Side-chain changes in a nanobody against a TfoX N-terminal domain-containing protein

The starting design is a 117-residue nanobody, modelled with its loops and one framework face against the strands and loops of a TfoX N-terminal domain-containing protein. All structures and binding changes here are computed predictions, not laboratory measurements.

Target sequence: MPFSESLAARTRDALVREKDISEKKMFGGLCFLLHGKLLVGVYGDSLLLRLGPDGAKAALKEPHVRQMDMGGRPMKGWVIVEPEGVDADRQLAGWIERAVEFVMTIL

Starting nanobody: QLQLVESGGGLVQAGGSLRLSCTASGSSYYMGWFRQGPGKEREFVAVINYSGSRIYYVDSVKGRFTISRDNAKNTLYLQMNSLKSEDTAVYYCAALAVYDDELYEYWGKGTRVTVSS

Here is the predicted structure of the unmutated complex.
Amino acid sequence: MPFSESLAARTRDALVREKDISEKKMFGGLCFLLHGKLLVGVYGDSLLLRLGPDGAKAALKEPHVRQMDMGGRPMKGWVIVEPEGVDADRQLAGWIERAVEFVMTIL
Amino acid sequence: QLQLVESGGGLVQAGGSLRLSCTASGSSYYMGWFRQGPGKEREFVAVINYSGSRIYYVDSVKGRFTISRDNAKNTLYLQMNSLKSEDTAVYYCAALAVYDDELYEYWGKGTRVTVSS
């Protein structure tokens, strides 16, 4: 299965109070969009998060966070949070809040 | 624009083997194989990240299929062993990439695999 249904449901719950959330399957994952902009994707048991360049740089200093694995060139503005980094609902909600904060700046 | 070109499809007897290739015009974060059988929706088969450190398969192909990539050649492979009639499908190469801080998916046109019993 290309994405965790459990993590997807938890992510959906974390977004329940946001307006104008939509879902889209993309490359076998489940992506959530805020006002039509990609916000977060569930791929396997991991989260792909849109944090922007400054937010991503800060997040990469935290445990269980890594850059996208792309040909020696970092994908600025995006990070991957490993399953250990979203184990608790509080951790997941914190990541989602940071992504929402950034995406609201590019609407 | 990332372009993906599959090759290696064909007719093969059940129990046989076949190797699919996909040449990409650039790099991407994840590359994978999806397939669409007759009258079915397109389904996930396998995915590999750029370094090869993260590989995932659909349960029905585990132990029979091996995904790999050669980043020097921008080429993705699918080694298919112990083929079954239910593996009959059009196999699509796909990629997930980030350009200009946006996430894009790209698809090849597919290569047909027919497994005869």
């Amino acid at each position: 299965m290309p994405f965790s249904e459990s993590l997807a449901a938890r992510t959906r719950d974390a977004l329940v109070r946001e307006k104008d959330i939509s879902e889209k399957k993309m490359f076998g994952g489940l992506c959530f969009l805020l006002h039509g902009k990609l916000l977060v994707g569930v791929y396997g048991d991991s989260l792909l998060l849109r944090l922007g360049p400054d937010g991503a740089k800060a997040a990469l200093k935290e445990p269980h966070v890594r850059q996208m694995d792309m040909g020696g060139r970092p994908m600025k503005g995006w990070v991957i949070v490993e399953p250990e980094g979203v184990d608790a609902d509080r951790q997941l909600a914190g990541w989602i809040e940071r992504a929402v904060e950034f995406v609201m700046t590019i609407l | 624009q990332l372009q993906l070109v599959e090759s290696g499809g064909g007719l093969v007897q059940a129990g046989g083997s076949l190797r699919l290739s996909c040449t990409a015009s650039g790099s991407s974060y994840y590359m994978g194989w999806f397939r669409q059988g007759p009258g079915k929706e397109r389904e996930f088969v396998a995915v590999i990240n750029y370094s090869g450190s993260r590989i995932y398969y659909v349960d029905s192909v585990k132990g029979r299929f091996t995904i790999s990539r050669d980043n020097a050649k921008n080429t993705l492979y699918l080694q298919m062993n112990s083929l079954k009639s239910e593996d009959t499908a059009v196999y699509y190469c796909a990629a997930l990439a980030v350009y200009d801080d946006e996430l894009y998916e790209y698809w090849g046109k597919g290569t047909r695999v027919t497994v005869s019993s």

Numbering is sequential along each chain and follows no antibody scheme. Target F27 sits among binder Y30, F34, V47, A94 and L96. Binder Y29 and Y50 lie along the target loop from M68 to G71. Binder D101 and E102 form salt bridges with target R50, and binder R54 forms one with target E82.

The first variant is D101F. Besides its salt bridge, D101 hydrogen bonds to target W78 and has backbone hydrogen bonds with R50 and W78. The variant is predicted to bind better and becomes the working design. F101 gives up the salt bridge, keeps the backbone bond to W78 and rests against target P53 and K76. Covering a proline ring and the hydrocarbon part of a lysine may be worth more here than a charge pair that competes with water.

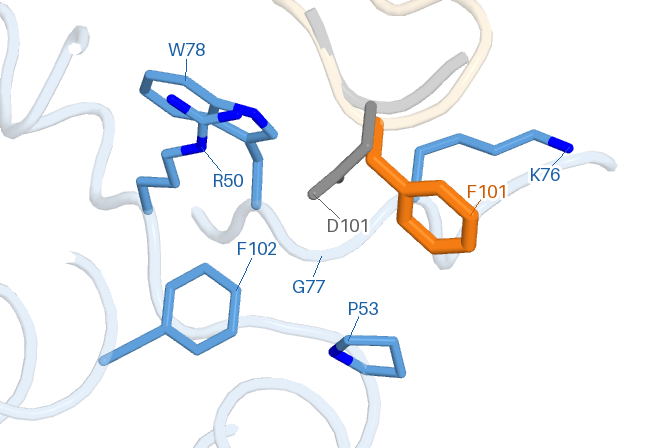
Close-up of D101F, with the old side chain gray, the new one orange and target residues, including R50, P53, K76 and W78, blue. Each close-up shows one of several predicted models, with close polar atoms joined by dashes; only those that persist from model to model count as bonds in the text.

V98L lengthens a valine that touches target M68 and W78 in the working design. The modelled interaction gets much weaker. Leucine meets target M75 instead, and binder S27 and A97 lose their contacts with target M70. The compact valine probably fits better beneath this methionine-rich loop.

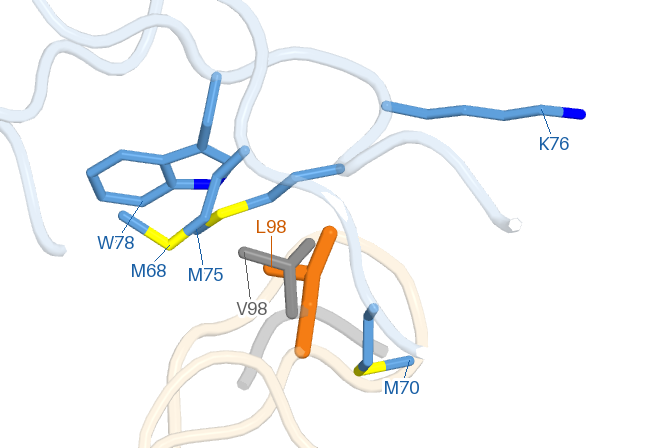
V98L with target M68, M70, M75 and W78.

E105Y replaces a glutamate that lies against target M26 and hydrogen bonds to the backbone of target F27. This variant is predicted to bind far worse. It cannot be placed reliably on the target, so there are no new contacts to interpret. Loss of the carboxylate's hydrogen bond is one possible cause.

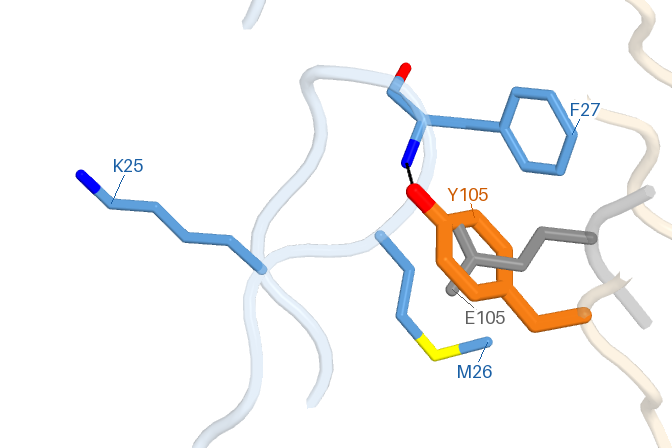
E105Y beside target K25, M26 and F27.

Y30R puts a positive charge where tyrosine contacts target M1, F27 and Y43. The change is predicted to weaken binding greatly. Arginine retains only F27, which suggests that a flexible, charged chain covers this largely nonpolar patch less well than a ring.

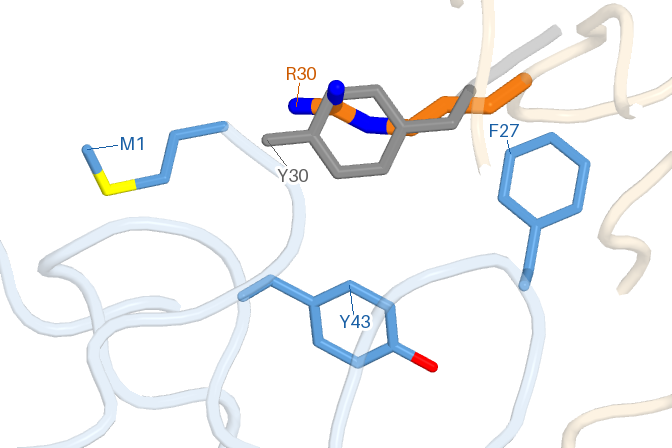
Y30R with target M1, F27 and Y43.

L103H alters a leucine nestled against target M26, L48 and W78. The modelled interaction becomes far weaker. Histidine finds no lasting partner and the nanobody shifts on the target. The leucine likely serves as a hydrophobic anchor that a more polar ring cannot replace.

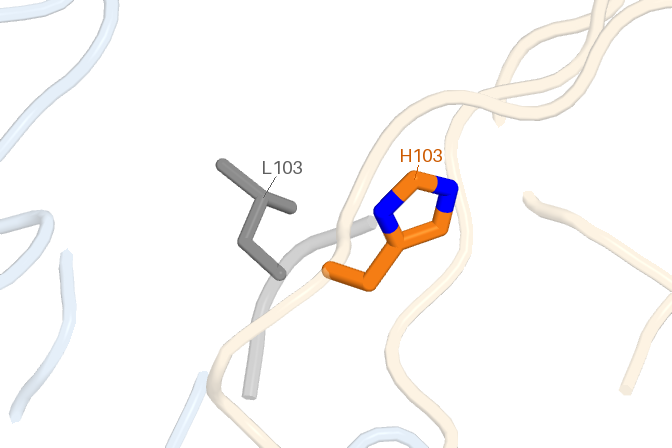
L103H, with the old binder laid onto the new pose.

S28Y enlarges a serine that only grazes target D69 and M70. The variant is predicted to bind much worse. Tyrosine just brushes target M70 and G71, while binder S27, Y50 and A97 lose contacts with M70. The added bulk seems to unsettle its neighbours while offering little itself.

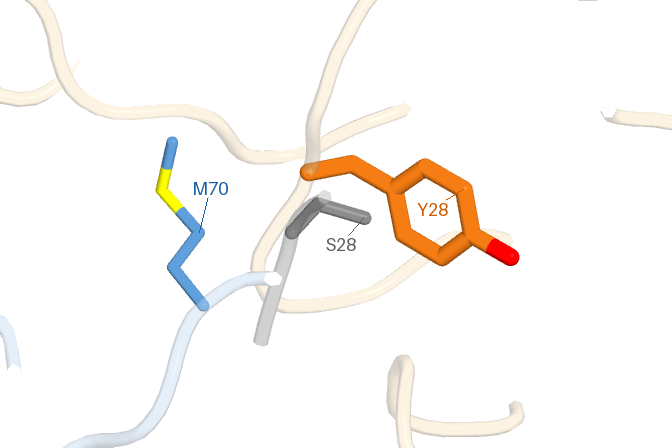
S28Y next to target M70.

E105D shortens the glutamate that reaches target M26 and the F27 backbone. This is predicted to weaken binding. Aspartate keeps both interactions and also touches F27, so the local contacts do not explain the result. Its shorter reach may strain the fit elsewhere, as binder S27 and Y50 lose contacts with target M70.

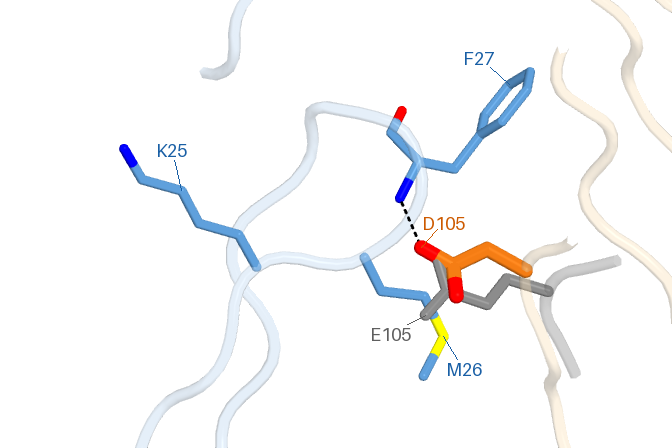
E105D with target K25, M26 and F27.

Y30W places a larger ring where tyrosine meets target M1, F27 and Y43. The modelled interaction gets weaker. Tryptophan holds M1 and F27 but trades Y43 for target M68. Staying aromatic may be why it costs less than arginine, though both lose Y43.

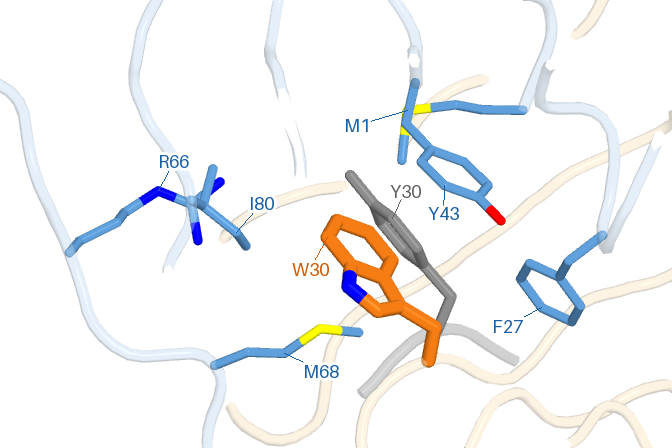
Y30W among target M1, F27, Y43 and M68.

L96Y changes a leucine seated against target F27 and Y43. The variant is predicted to bind far worse, and no dependable arrangement of the complex emerges. Tyrosine may be too large for this central position, but there are no contacts to confirm it.

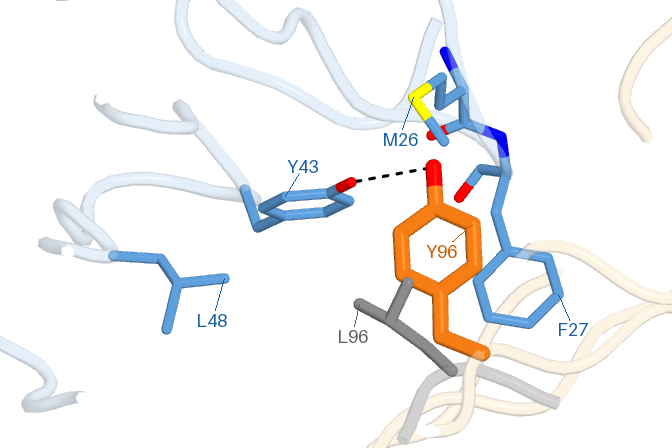
L96Y with target M26, F27, Y43 and L48.

V47A trims a framework valine that touches target M1 and F27. The change is predicted to strengthen binding and joins D101F in the working design. Alanine still reaches F27, and binder Y56 gains contacts with target P2 and G44. The smaller side chain plausibly lets this face of the nanobody settle closer.

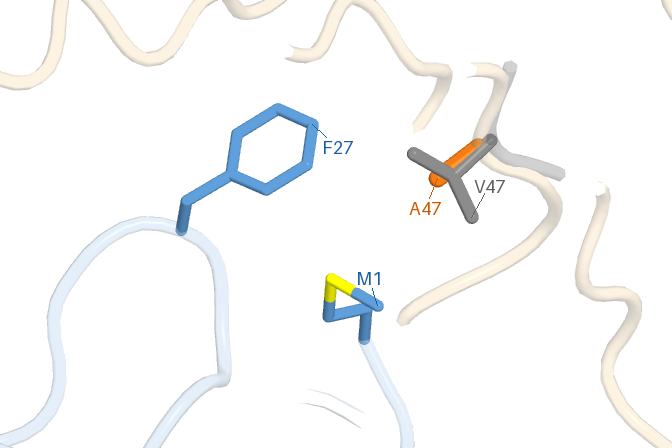
V47A beside target M1 and F27.

F101D restores the starting aspartate in place of the ring lying on target P53 and K76. The modelled interaction gets much weaker, and F101 stays. Aspartate keeps the backbone hydrogen bonds with target R50 and W78, but loses the packing and does not recover the salt bridge. This supports the idea that the ring's nonpolar contacts are what helps.

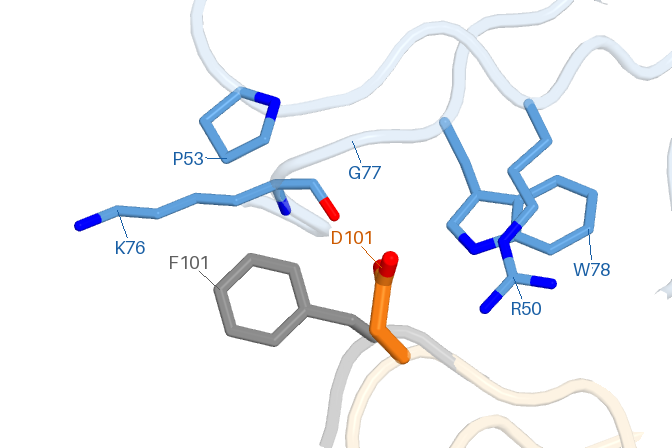
F101D with target R50, P53, K76 and W78.

A97F adds a ring to an alanine in contact with target M70. This variant is predicted to bind much worse. Phenylalanine makes no consistent contact with the target, and binder Y56 loses target P2 and G44. A space suited to a methyl group probably cannot take the ring.

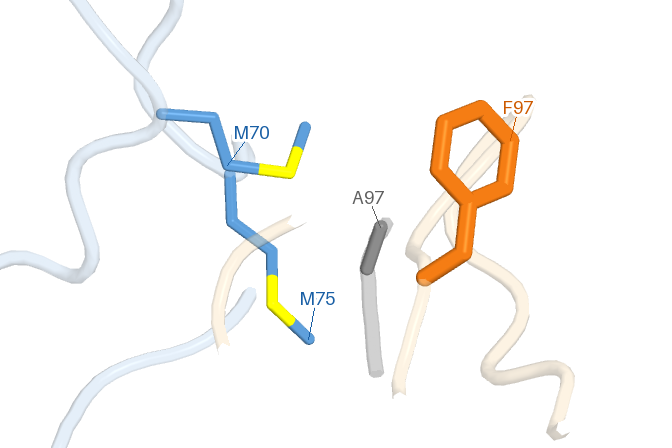
A97F near target M70 and M75.

V98L is tried again, now with A47 present and the valine touching target M75 and W78. It is predicted to weaken binding. Leucine keeps M75 but loses W78, and binder Y56 comes away from target P2 and G44. W78 is lost in both backgrounds, suggesting that valine's shape matters as well as its hydrophobicity.

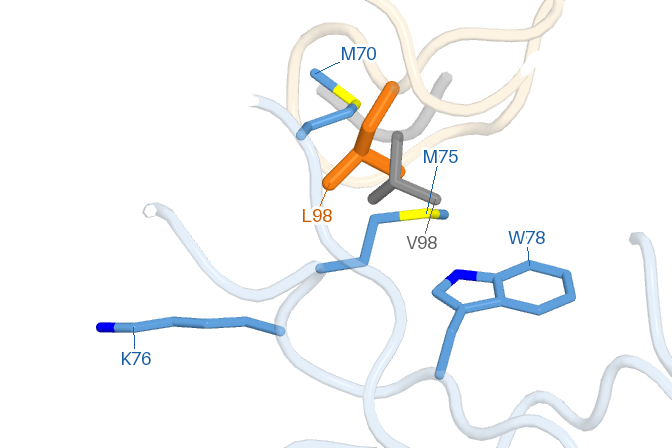
V98L with target M70, M75, K76 and W78.

Y29R replaces a tyrosine spanning target M68, D69, M70 and I80. The modelled interaction weakens sharply. Arginine keeps M68, D69 and M70, exchanges I80 for target M75, and hydrogen bonds to the target backbone at M70 and R73. Elsewhere, binder A47 loses target F27. The new polar bonds apparently do not repay the loss of the ring's fit.

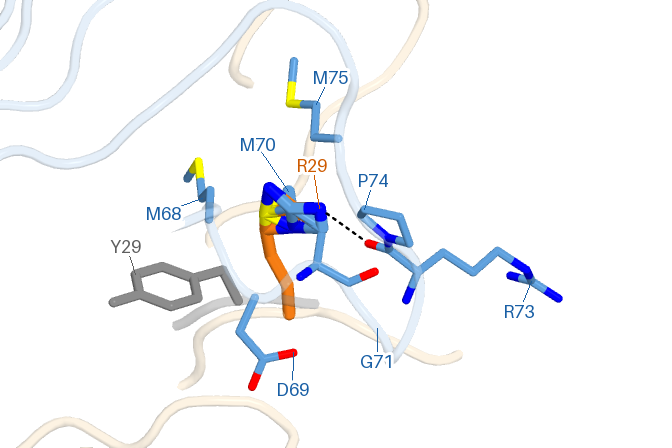
Y29R along target M68, D69, M70, R73 and M75.

Y30R is repeated with A47 in place, where the tyrosine still touches target M1, F27 and Y43. The variant is predicted to bind far worse. Arginine again keeps only F27, and binder Y50 loses target D69 and M70. The preference for tyrosine appears to hold with either residue at binder position 47.

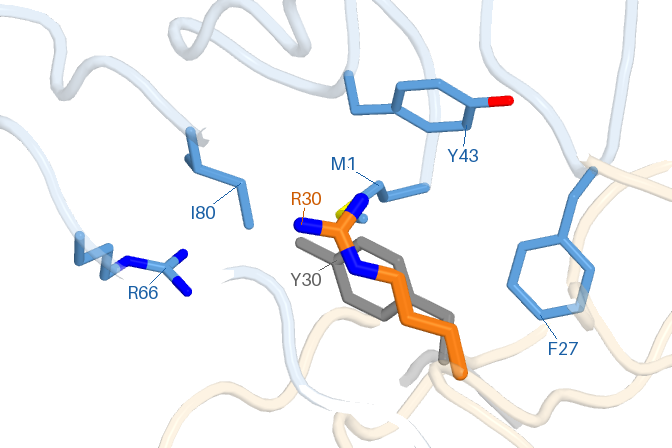
Y30R with target M1, F27, Y43 and R66.

G32D introduces a side chain at a glycine that scarcely reaches target F27. The change is predicted to weaken binding greatly. Aspartate hydrogen bonds to target Y43 and the backbone of target M1, but binder Y30 loses F27 and binder Y29 loses target M68. Crowding a charge into this aromatic cluster likely costs more than the bonds return.

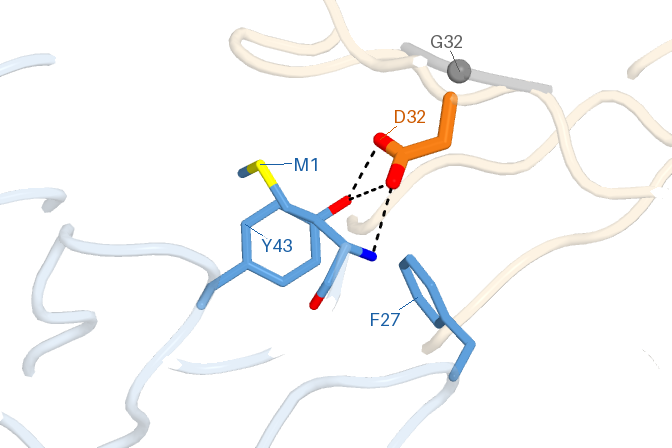
G32D with target M1, F27 and Y43, the old binder laid onto the new pose.

Y99W enlarges a tyrosine resting on target M70. The modelled interaction gets weaker. Tryptophan has no persistent target contact and nothing else changes, so the lost M70 packing is the likely cause.

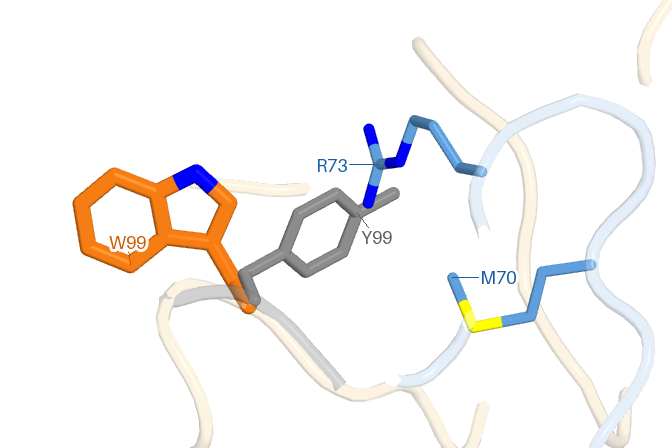
Y99W near target M70 and R73.

The best design overall is V47A/D101F. It is predicted to bind far better than the starting nanobody, and its interface is modelled with confidence.

Final sequence: QLQLVESGGGLVQAGGSLRLSCTASGSSYYMGWFRQGPGKEREFVAAINYSGSRIYYVDSVKGRFTISRDNAKNTLYLQMNSLKSEDTAVYYCAALAVYDFELYEYWGKGTRVTVSS

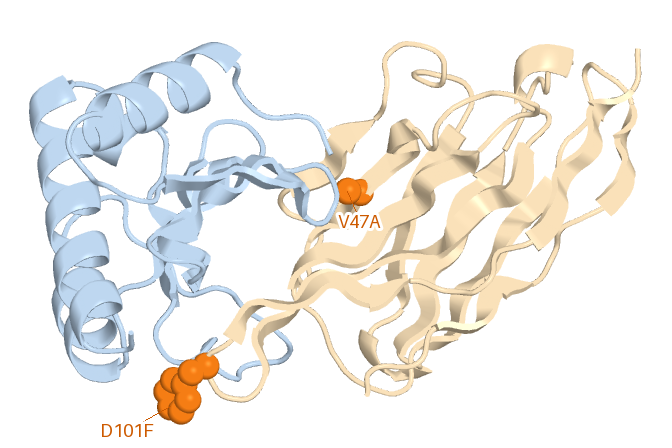
The whole final complex, with the target pale blue, the binder pale orange and the side chains changed by V47A/D101F as orange spheres.

The predictions favor a binder that covers this target's nonpolar patches with closely sized side chains. Around target F27 and Y43, they favor tyrosine at binder position 30, leucine at 96, alanine at 47 and glycine at 32. Near target W78 they favor valine at binder position 98 and leucine at 103, with phenylalanine at 101 covering target P53 and K76. The target loop around M70 suits tyrosines at binder positions 29 and 99 and small residues at 28 and 97.

Among the polar contacts, glutamate is preferred at binder position 105, where it reaches the target F27 backbone. The salt bridges from binder R54 and E102 persist, though no variant tests them. The predictions argue against adding bulk at binder positions 28, 30 and 96 to 99, and against putting charged or more polar side chains into the nonpolar contacts, even when they bring new hydrogen bonds.